# Fitting a nanobody to ribosome-binding factor A

A glutamate on a helix of ribosome-binding factor A, from an unclassified Lentisphaerota bacterium, is the centre of this site. Other charged residues surround it, and strands bearing leucines lie alongside.

Target: MPAPDRMVRVNEILKREIADLLEKEKLMDGEYLVSVTGVSTSPNLRNAFVGISVLGGNEQIERDILRSLYKRRKELQRIIAHDLKLKYTPVLHFKTDRNIEAGDKVLQILKGLENDETHDS

Starting nanobody: QVQLVESGGGLVQAGGSLRLSCAASGSISSIRKMGWYRQAPGKQRDFLAVINSYGNTLYADSVKGRFTISRDNAKNTAYLQMNSLKVEDTAVYYCAAFAQYGTSASYWGQGTQVTVSS

Modelled complex:
């Protein structure tokens, strides 16, 4: 079982390298700026879940950026594994925070409906 | 604690140029991106341009080709070069800074007025 402090250090380095790699790249000829909103890695570091936001964009632009990142996924994974000298190449899973916000908004609406049904008078 | 101080605003004729500066001070090591926004009276604050520490930029369509953002990392200063100004560019211009991994601005300047006259 790996020590918690060692996993935290490797995890933080991986998160930083993923964010640096994505923010350093010019995607769609520099028309849009990708921001990494967070990185979550599995305990064995074989999977990384990368939150993406696109400044100045909309939902369609975000989908296009995600598609572009997916096309380059193997290249990006190879760079990260090489730079960090990882035994296994981590698999990158990209998602947008707009999808997360939409889900949270729905939950908040449902919570409001439950509270309204319990009127104290 | 990050302080942003804009300068360079003022009155300019349509077709003219103006250069805004935004100096960042304080706990600036956490700043990854700097940007410019504007707000005309009665309107929401509009995104204009942003630049990250690697020099990659993004522009709103409304200003692309006319405005150029740049930064001097040694001075922790961002610039907005505004060319071919139009009356509709009249607004208060705000500098913004983004914390590490932030998608929304964490720090704002007080704003500088830009007025474009015919």
């Amino acid at each position: 079982m790996p020590a918690p402090d060692r996993m935290v250090r490797v995890n933080e380095i991986l998160k930083r390298e993923i964010a640096d790699l994505l923010e350093k790249e010019k995607l769609m000829d520099g028309e849009y700026l990708v921001s990494v909103t967070g990185v979550s890695t599995s305990p064995n570091l074989r999977n990384a879940f990368v939150g993406i936001s696109v400044l100045g964009g909309n939902e369609q632009i975000e989908r296009d950026i995600l598609r572009s990142l997916y096309k380059r996924r193997k290249e990006l994974q190879r760079i990260i594994a090489h730079d960090l000298k990882l035994k296994y190449t981590p698999v990158l899973h990209f998602k947008t925070d707009r999808n997360i916000e939409a889900g949270d908004k729905v939950l908040q609406i449902l919570k409001g409906l439950e509270n309204d049904e319990t009127h104290d008078s | 604690q990050v302080q942003l101080v804009e300068s360079g605003g003022g009155l300019v004729q349509a077709g003219g140029s103006l250069r805004l500066s935004c100096a960042a001070s304080g706990s600036i090591s956490s700043i990854r991106k700097m940007g410019w926004y504007r707000q005309a009276p009665g309107k929401q604050r509009d995104f204009l341009a942003v630049i990250n520490s690697y020099g990659n930029t993004l522009y709103a369509d409304s200003v692309k080709g006319r405005f150029t953002i740049s930064r001097d990392n040694a001075k922790n200063t961002a610039y907005l070069q505004m060319n071919s100004l139009k009356v509709e560019d009249t607004a208060v211009y705000y500098c913004a800074a983004f914390a590490q991994y932030g998608t929304s601005a964490s720090y704002w300047g007080q704003g500088t007025q830009v007025t474009v006259s015919s």

Numbering is sequential along each chain, rather than by an antibody scheme. All structures and all verdicts on binding come from computation, not measurement.

Initially, the binder's Arg32 forms salt bridges with that glutamate, Glu23, and with the target's Asp20, while the binder's CDR2 loop lies against Glu23 and its neighbours. Each mutant is compared with the template, the best design so far. Substitutions are always in the binder, and the residues they contact are the target's.

## 1. Y54A

Tyr54 in CDR2 hydrogen-bonds to the target's Asp20 and rests against Glu23 and Lys24. Does Y54A retain, exceed or fall short of the template's binding?

Prediction: It falls short. No reliable pose emerges, probably because a methyl group cannot cover the helix as the ring does.

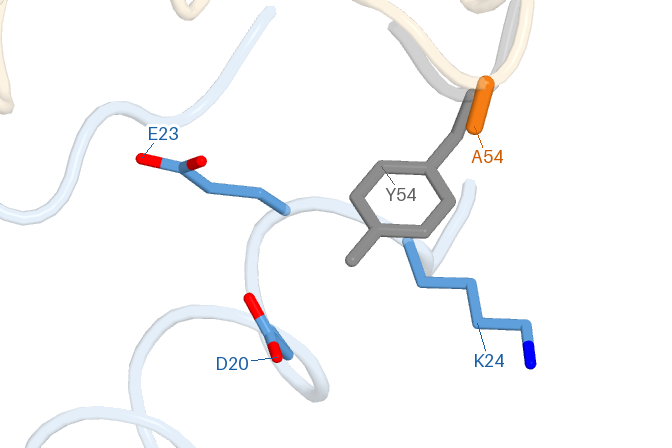
Y54A laid onto the template's pose near Asp20, Glu23 and Lys24, with the old side chain gray, the new one orange and target residues blue. Here and below, any dashes link polar atoms that lie close in one sampled model; the text goes by what most predictions agree on, which may be fewer bonds.

## 2. K33R

Lys33 in CDR1 hydrogen-bonds to the target's Ser35. Would K33R be preferred over the template?

Prediction: Yes, it binds better and becomes the template. In a shifted pose, Arg33 keeps the Ser35 bond, touches the target's Leu33, bonds to the Val34 backbone and takes over the Glu23 salt bridge from the binder's Arg32. Its broad guanidinium group seems able to link helix and strand.

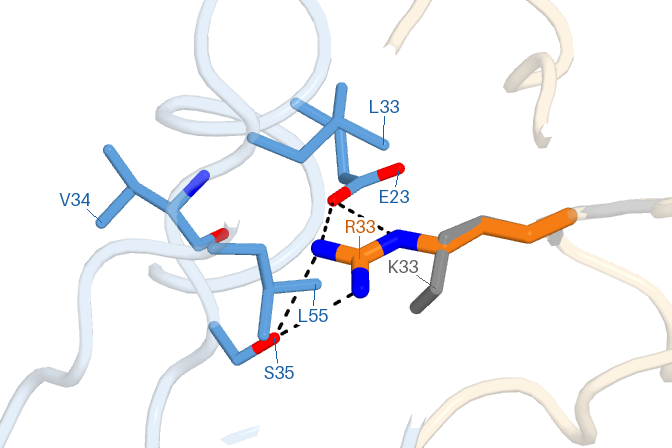
K33R with the old binder laid onto the new pose, beside the target's Glu23, Leu33, Val34 and Ser35.

## 3. F98E

Phe98 in CDR3 has no lasting contact with the target. True or false: F98E weakens binding?

Prediction: True. The mutant has no dependable pose. Contacts do not explain this, though the ring may support the binder's own loop.

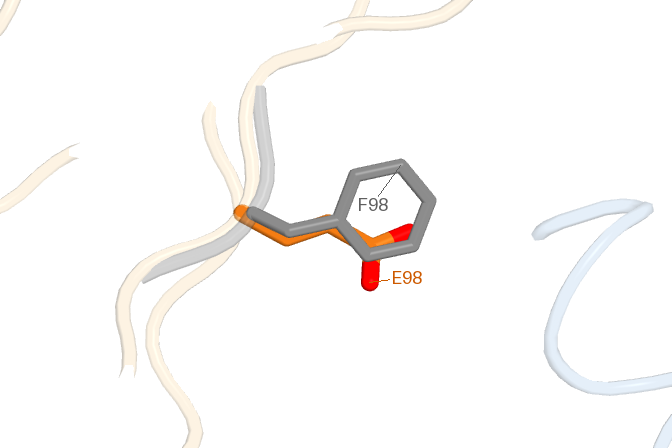
F98E laid onto the template's pose, with no target residue close enough to draw.

## 4. Y101F and A105G

In CDR3, Tyr101 lies against the target's Arg16 and hydrogen-bonds to it, while Ala105 makes no regular contact. Does Y101F with A105G retain, exceed or fall short of the template's binding?

Prediction: It falls far short, with no convincing pose. The missing hydroxyl, a loop loosened by glycine, or both could be responsible.

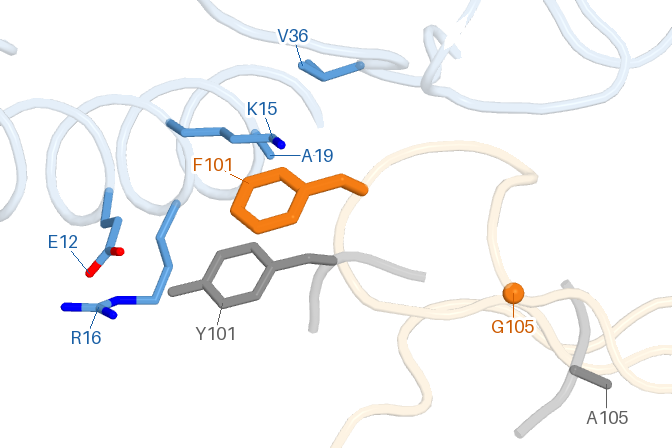
Y101F and A105G, with the target's Lys15, Arg16 and Ala19.

## 5. N56R

Asn56 in CDR2 bonds to the backbone of the target's Glu23 and touches Lys26. Would N56R be preferred over the template?

Prediction: No, neither binds better, and the template stays. Arg56 keeps only the Lys26 contact. As the pose shifts, the Glu23 salt bridge passes from the binder's Arg33 back to Arg32, so gains and losses may cancel.

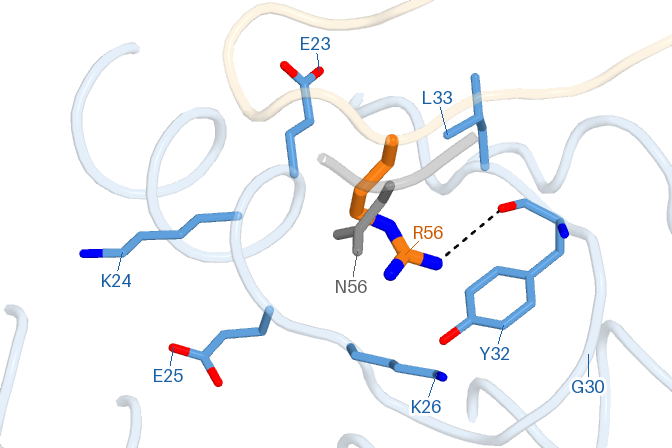
N56R near the target's Glu23 and Lys26.

## 6. A105P

Ala105 in CDR3 has no consistent partner on the target. True or false: A105P weakens binding?

Prediction: False, it binds more strongly and becomes the template. Pro105 has no steady partner either, but the pose moves: the binder's Leu58 and Lys64 engage the target's Glu31, and Leu58 leaves the target's Leu33. Proline restricts the backbone and may hold CDR3 in a useful shape.

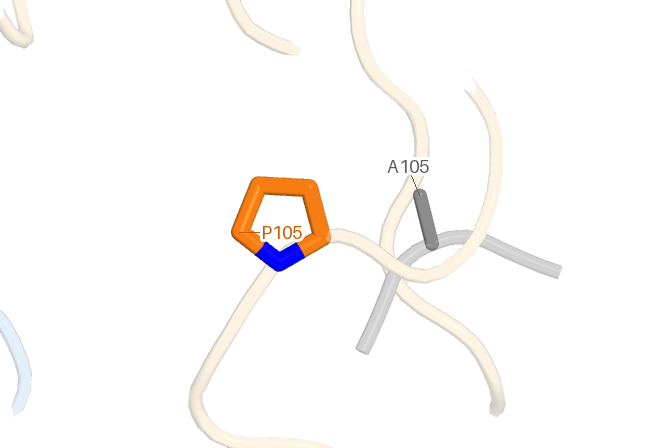
A105P, with no target residue close enough to draw.

## 7. L58W

Leu58 in CDR2 sits against the target's Glu31, Leu55 and Gly56. Does L58W retain, exceed or fall short of the template's binding?

Prediction: It falls short. Trp58 instead touches the target's Lys26, Tyr32 and Leu33 and bonds to the Tyr32 backbone. These new contacts do not explain the loss, but the bulky ring may fit awkwardly.

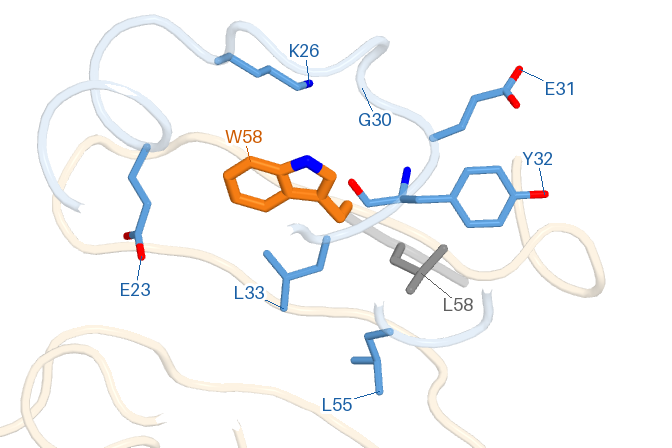
L58W among the target's Lys26, Glu31, Tyr32, Leu33 and Leu55.

## 8. Y54S and L58P

Tyr54 covers the target's Asp20, Glu23 and Lys24, and Leu58 meets Glu31, Leu55 and Gly56. Would Y54S with L58P be preferred over the template?

Prediction: No, the template binds far better, and the mutant finds no reliable pose. Serine removes the ring and proline may distort the binder's strand, but their effects cannot be separated.

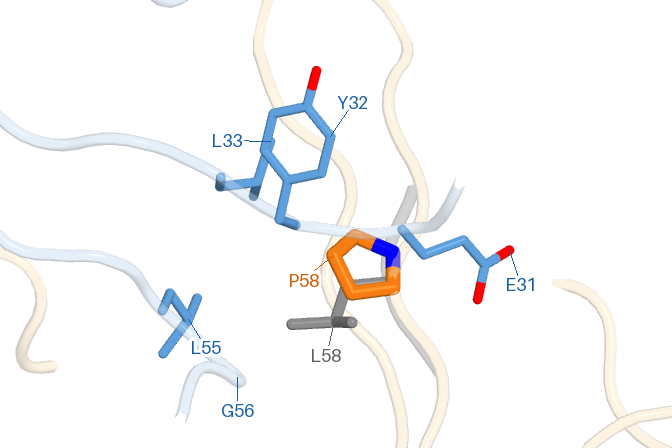
L58P laid onto the template's pose near the target's Glu31, Leu55 and Gly56.

## 9. N56H

Asn56 bonds to the backbone of the target's Glu23. True or false: N56H weakens binding?

Prediction: False, binding barely shifts, and the template stays. His56 keeps that bond and touches Lys24. Histidine can donate a hydrogen bond much as asparagine does, which may explain the even exchange.

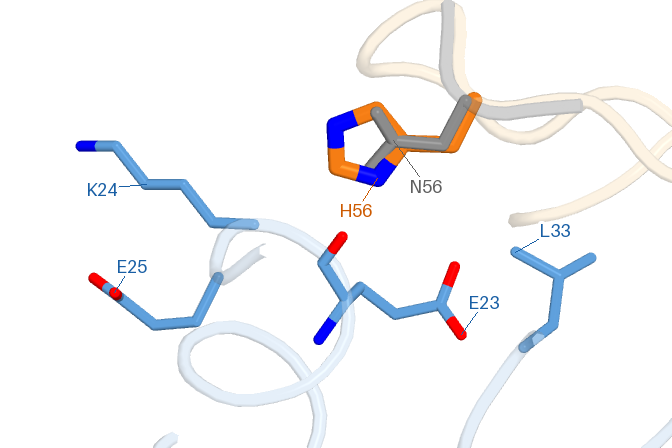
N56H beside the target's Glu23 and Lys24.

## 10. Y101I

Tyr101 lies across the target's Lys15, Arg16 and Ala19. Does Y101I retain, exceed or fall short of the template's binding?

Prediction: It falls short. Ile101 touches Lys15 and Val36, and the binder's Leu58 and Lys64 lose hold of the target's Glu31. A shorter, branched side chain probably covers this helix less well than a ring with a polar tip.

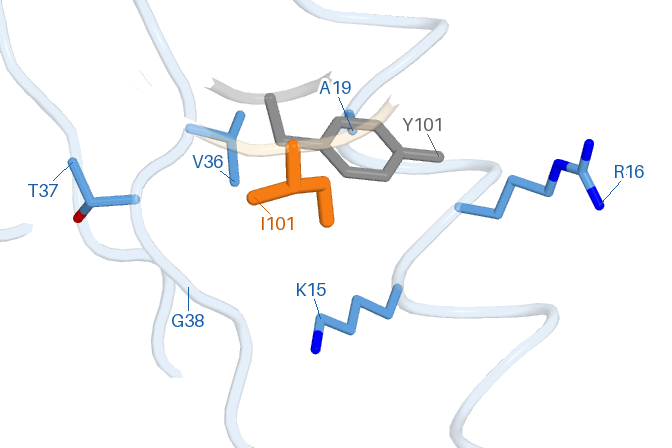
Y101I near the target's Lys15, Arg16, Ala19 and Val36.

## 11. L58Y and G102R

Leu58 contacts the target's Glu31, Leu55 and Gly56, while Gly102 in CDR3 grazes Ser35. Would L58Y with G102R be preferred over the template?

Prediction: No, the template binds far better. No credible pose is found. Both substitutions add bulk, and either could crowd the interface.

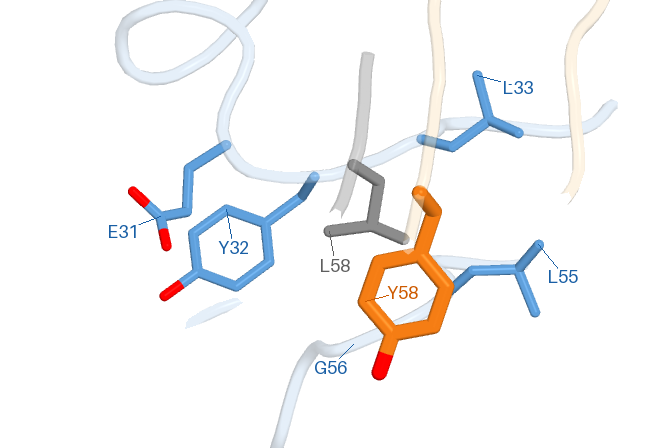
L58Y with the target's Glu31, Leu55 and Gly56.

## 12. R32I

In this template, Arg32 in CDR1 only brushes the target's Arg16, Asp20 and Glu23. True or false: R32I weakens binding?

Prediction: True. Ile32 rests on Glu23, and the binder's Arg33 loses its bond to the target's Val34 backbone. Positive charge near the acidic residues may help even without a steady salt bridge.

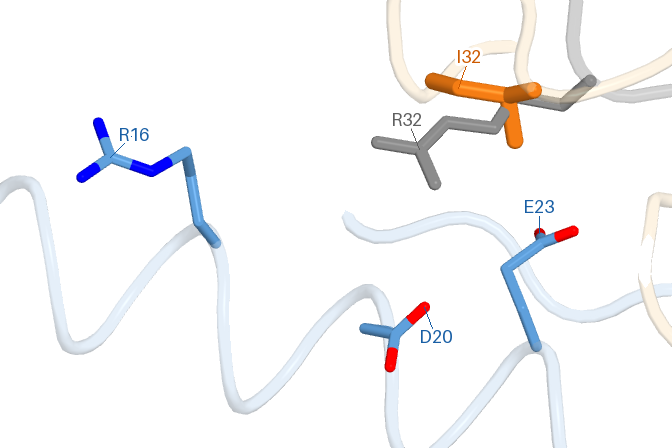
R32I near the target's Arg16, Asp20 and Glu23.

## 13. Y54Q

Tyr54 bonds to the target's Asp20 and lies over it, Glu23 and Lys24. Does Y54Q retain, exceed or fall short of the template's binding?

Prediction: It falls far short, without a dependable pose. Glutamine can form hydrogen bonds, so the missing feature is probably the broad aromatic face.

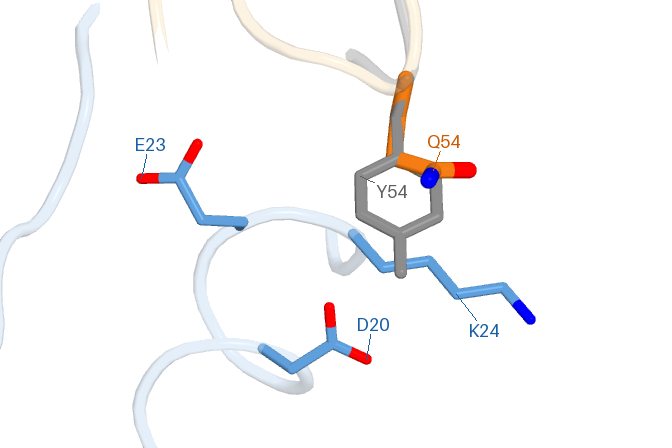
Y54Q laid onto the template's pose near the target's Asp20, Glu23 and Lys24.

## 14. L58A

Leu58 rests on the target's Glu31, Leu55 and Gly56. Would L58A be preferred over the template?

Prediction: Yes, it binds better and becomes the template. Ala58 meets the target's Tyr32 and Leu33, while the binder's Phe47 reaches the target's Leu55 and Gly56. The hydrogen bond to Asp20 passes from the binder's Tyr54 to Tyr101, and Lys64 loses its salt bridge. A small side chain may let the surfaces settle closer.

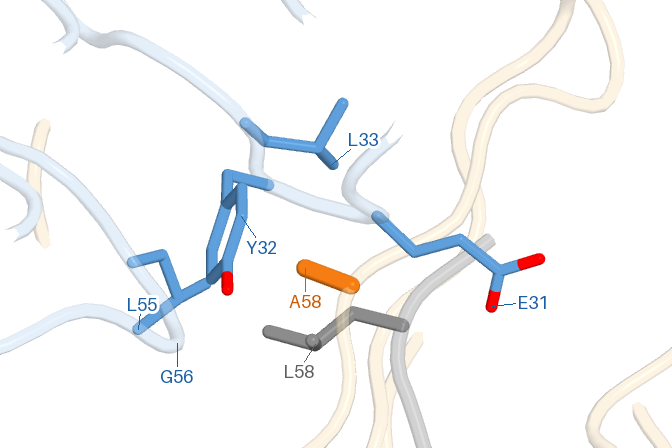
L58A among the target's Glu31, Tyr32, Leu33, Leu55 and Gly56.

## 15. Y54K

Tyr54 now simply lies against the target's Glu23 and Lys24. True or false: Y54K weakens binding?

Prediction: True, and by a wide margin. No reliable pose remains. A positive charge might seem to suit Glu23, but a flexible chain apparently cannot replace the ring.

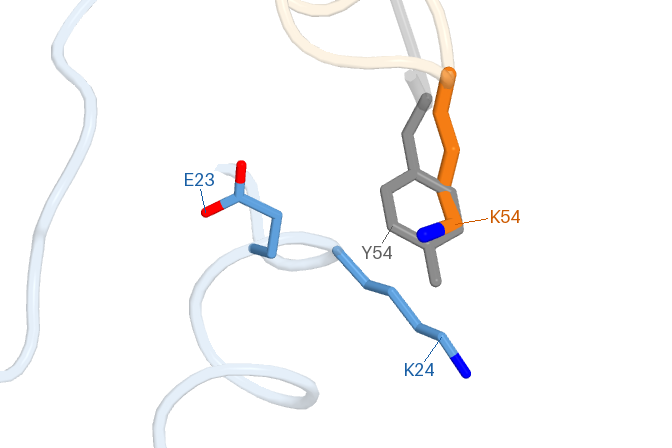
Y54K laid onto the template's pose near the target's Glu23 and Lys24.

## 16. R33Y and F98I

Arg33 links the target's Glu23 to Leu33, Val34 and Ser35, and Phe98 now touches Leu55. Does R33Y with F98I retain, exceed or fall short of the template's binding?

Prediction: It falls far short. Tyr33 hydrogen-bonds to Glu23 and touches the target's Leu33 and Ser35, but lacks the salt bridge and the bonds to the strand. Ile98 has no steady contact. Either loss could contribute.

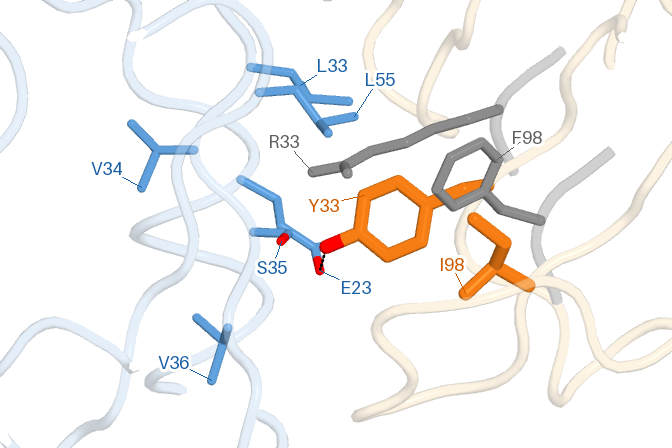
R33Y and F98I with the target's Glu23, Leu33, Val34, Ser35 and Leu55.

## 17. Y54D

Tyr54 rests on the target's Glu23 and Lys24. Would Y54D be preferred over the template?

Prediction: No, the template binds far better, and the mutant has no convincing pose. Charge repulsion may contribute, but neutral and positive replacements also fare poorly, pointing to the lost ring.

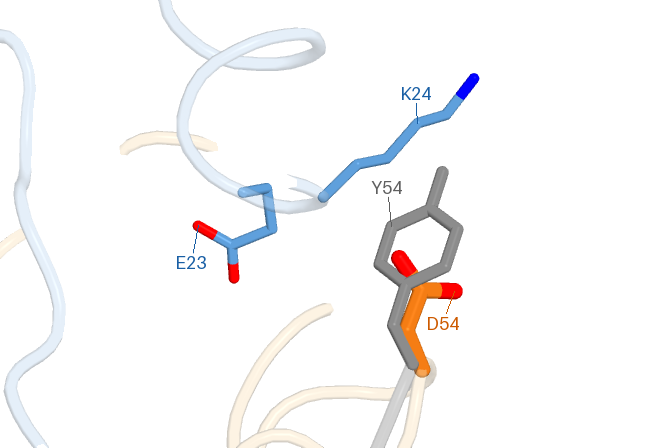
Y54D laid onto the template's pose near the target's Glu23 and Lys24.

## 18. N56R and Q100K

Asn56 bonds to the backbone of the target's Glu23, while Gln100 in CDR3 has no lasting contact. True or false: N56R with Q100K weakens binding?

Prediction: False, the mutant binds more strongly and becomes the template. Arg56 bonds to the backbone of the target's Leu22, Glu23, Glu25 and Tyr32 and touches Leu33. Lys100 finds no steady partner. Backbone carbonyls suit arginine, but N56R alone makes little difference on an earlier template, so neither substitution can take sole credit.

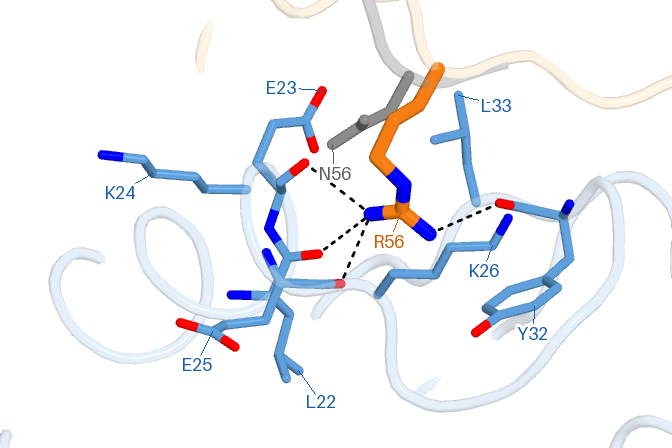
N56R beside the target's Leu22, Glu23, Glu25, Tyr32 and Leu33.

## 19. R32M and N52T

Arg32 now forms salt bridges with the target's Asp20 and Glu23. Asn52 in CDR2 bonds to Glu23's side chain and backbone and touches Leu33. Does R32M with N52T retain, exceed or fall short of the template's binding?

Prediction: It falls short. Both new residues touch Glu23, and Thr52 still meets Leu33, but the salt bridges and hydrogen bonds are gone. Packing alone seems insufficient, though each substitution's share is unknown.

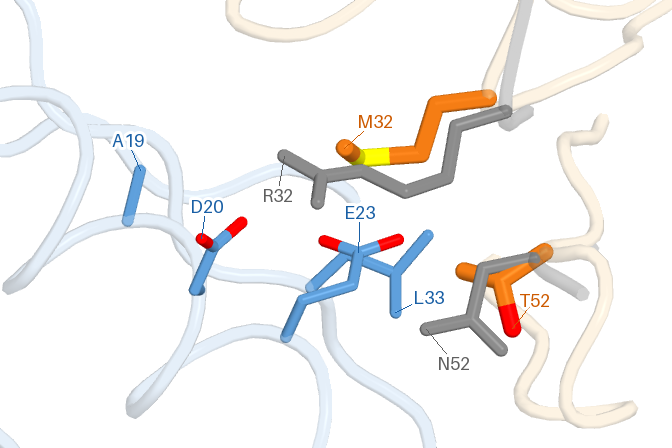
R32M and N52T near the target's Asp20, Glu23 and Leu33.

## What this target wants

The best design carries K33R, N56R, L58A, Q100K and A105P, and is predicted to bind far better than the starting nanobody, with a confidently modelled interface.

Final nanobody: QVQLVESGGGLVQAGGSLRLSCAASGSISSIRRMGWYRQAPGKQRDFLAVINSYGRTAYADSVKGRFTISRDNAKNTAYLQMNSLKVEDTAVYYCAAFAKYGTSPSYWGQGTQVTVSS

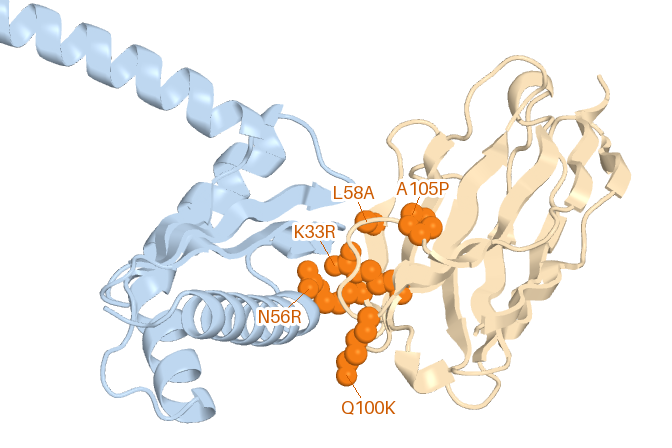
The final complex, with the target pale blue, the binder pale orange and side chains that differ from the start as orange spheres.

The predictions favor surrounding the target's Glu23 with positive charges and hydrogen-bond donors. The binder's Arg32 pairs with it and Asp20, Arg33 ties it to the neighbouring strand, and Asn52 bonds to it directly. Position 56 tolerates asparagine, histidine or arginine, with arginine reaching along the target's backbone in the design that also carries Lys100.

They also favor tyrosines at binder positions 54 and 101 to cover the helical surface, a small residue at 58, phenylalanine at 98 near the target's Leu55, and proline at 105, which seems to act indirectly.

The predictions argue against non-aromatic replacements for either tyrosine, bulk at 58, glutamate at 98, and trading the charged and polar contacts around Glu23 for packing alone.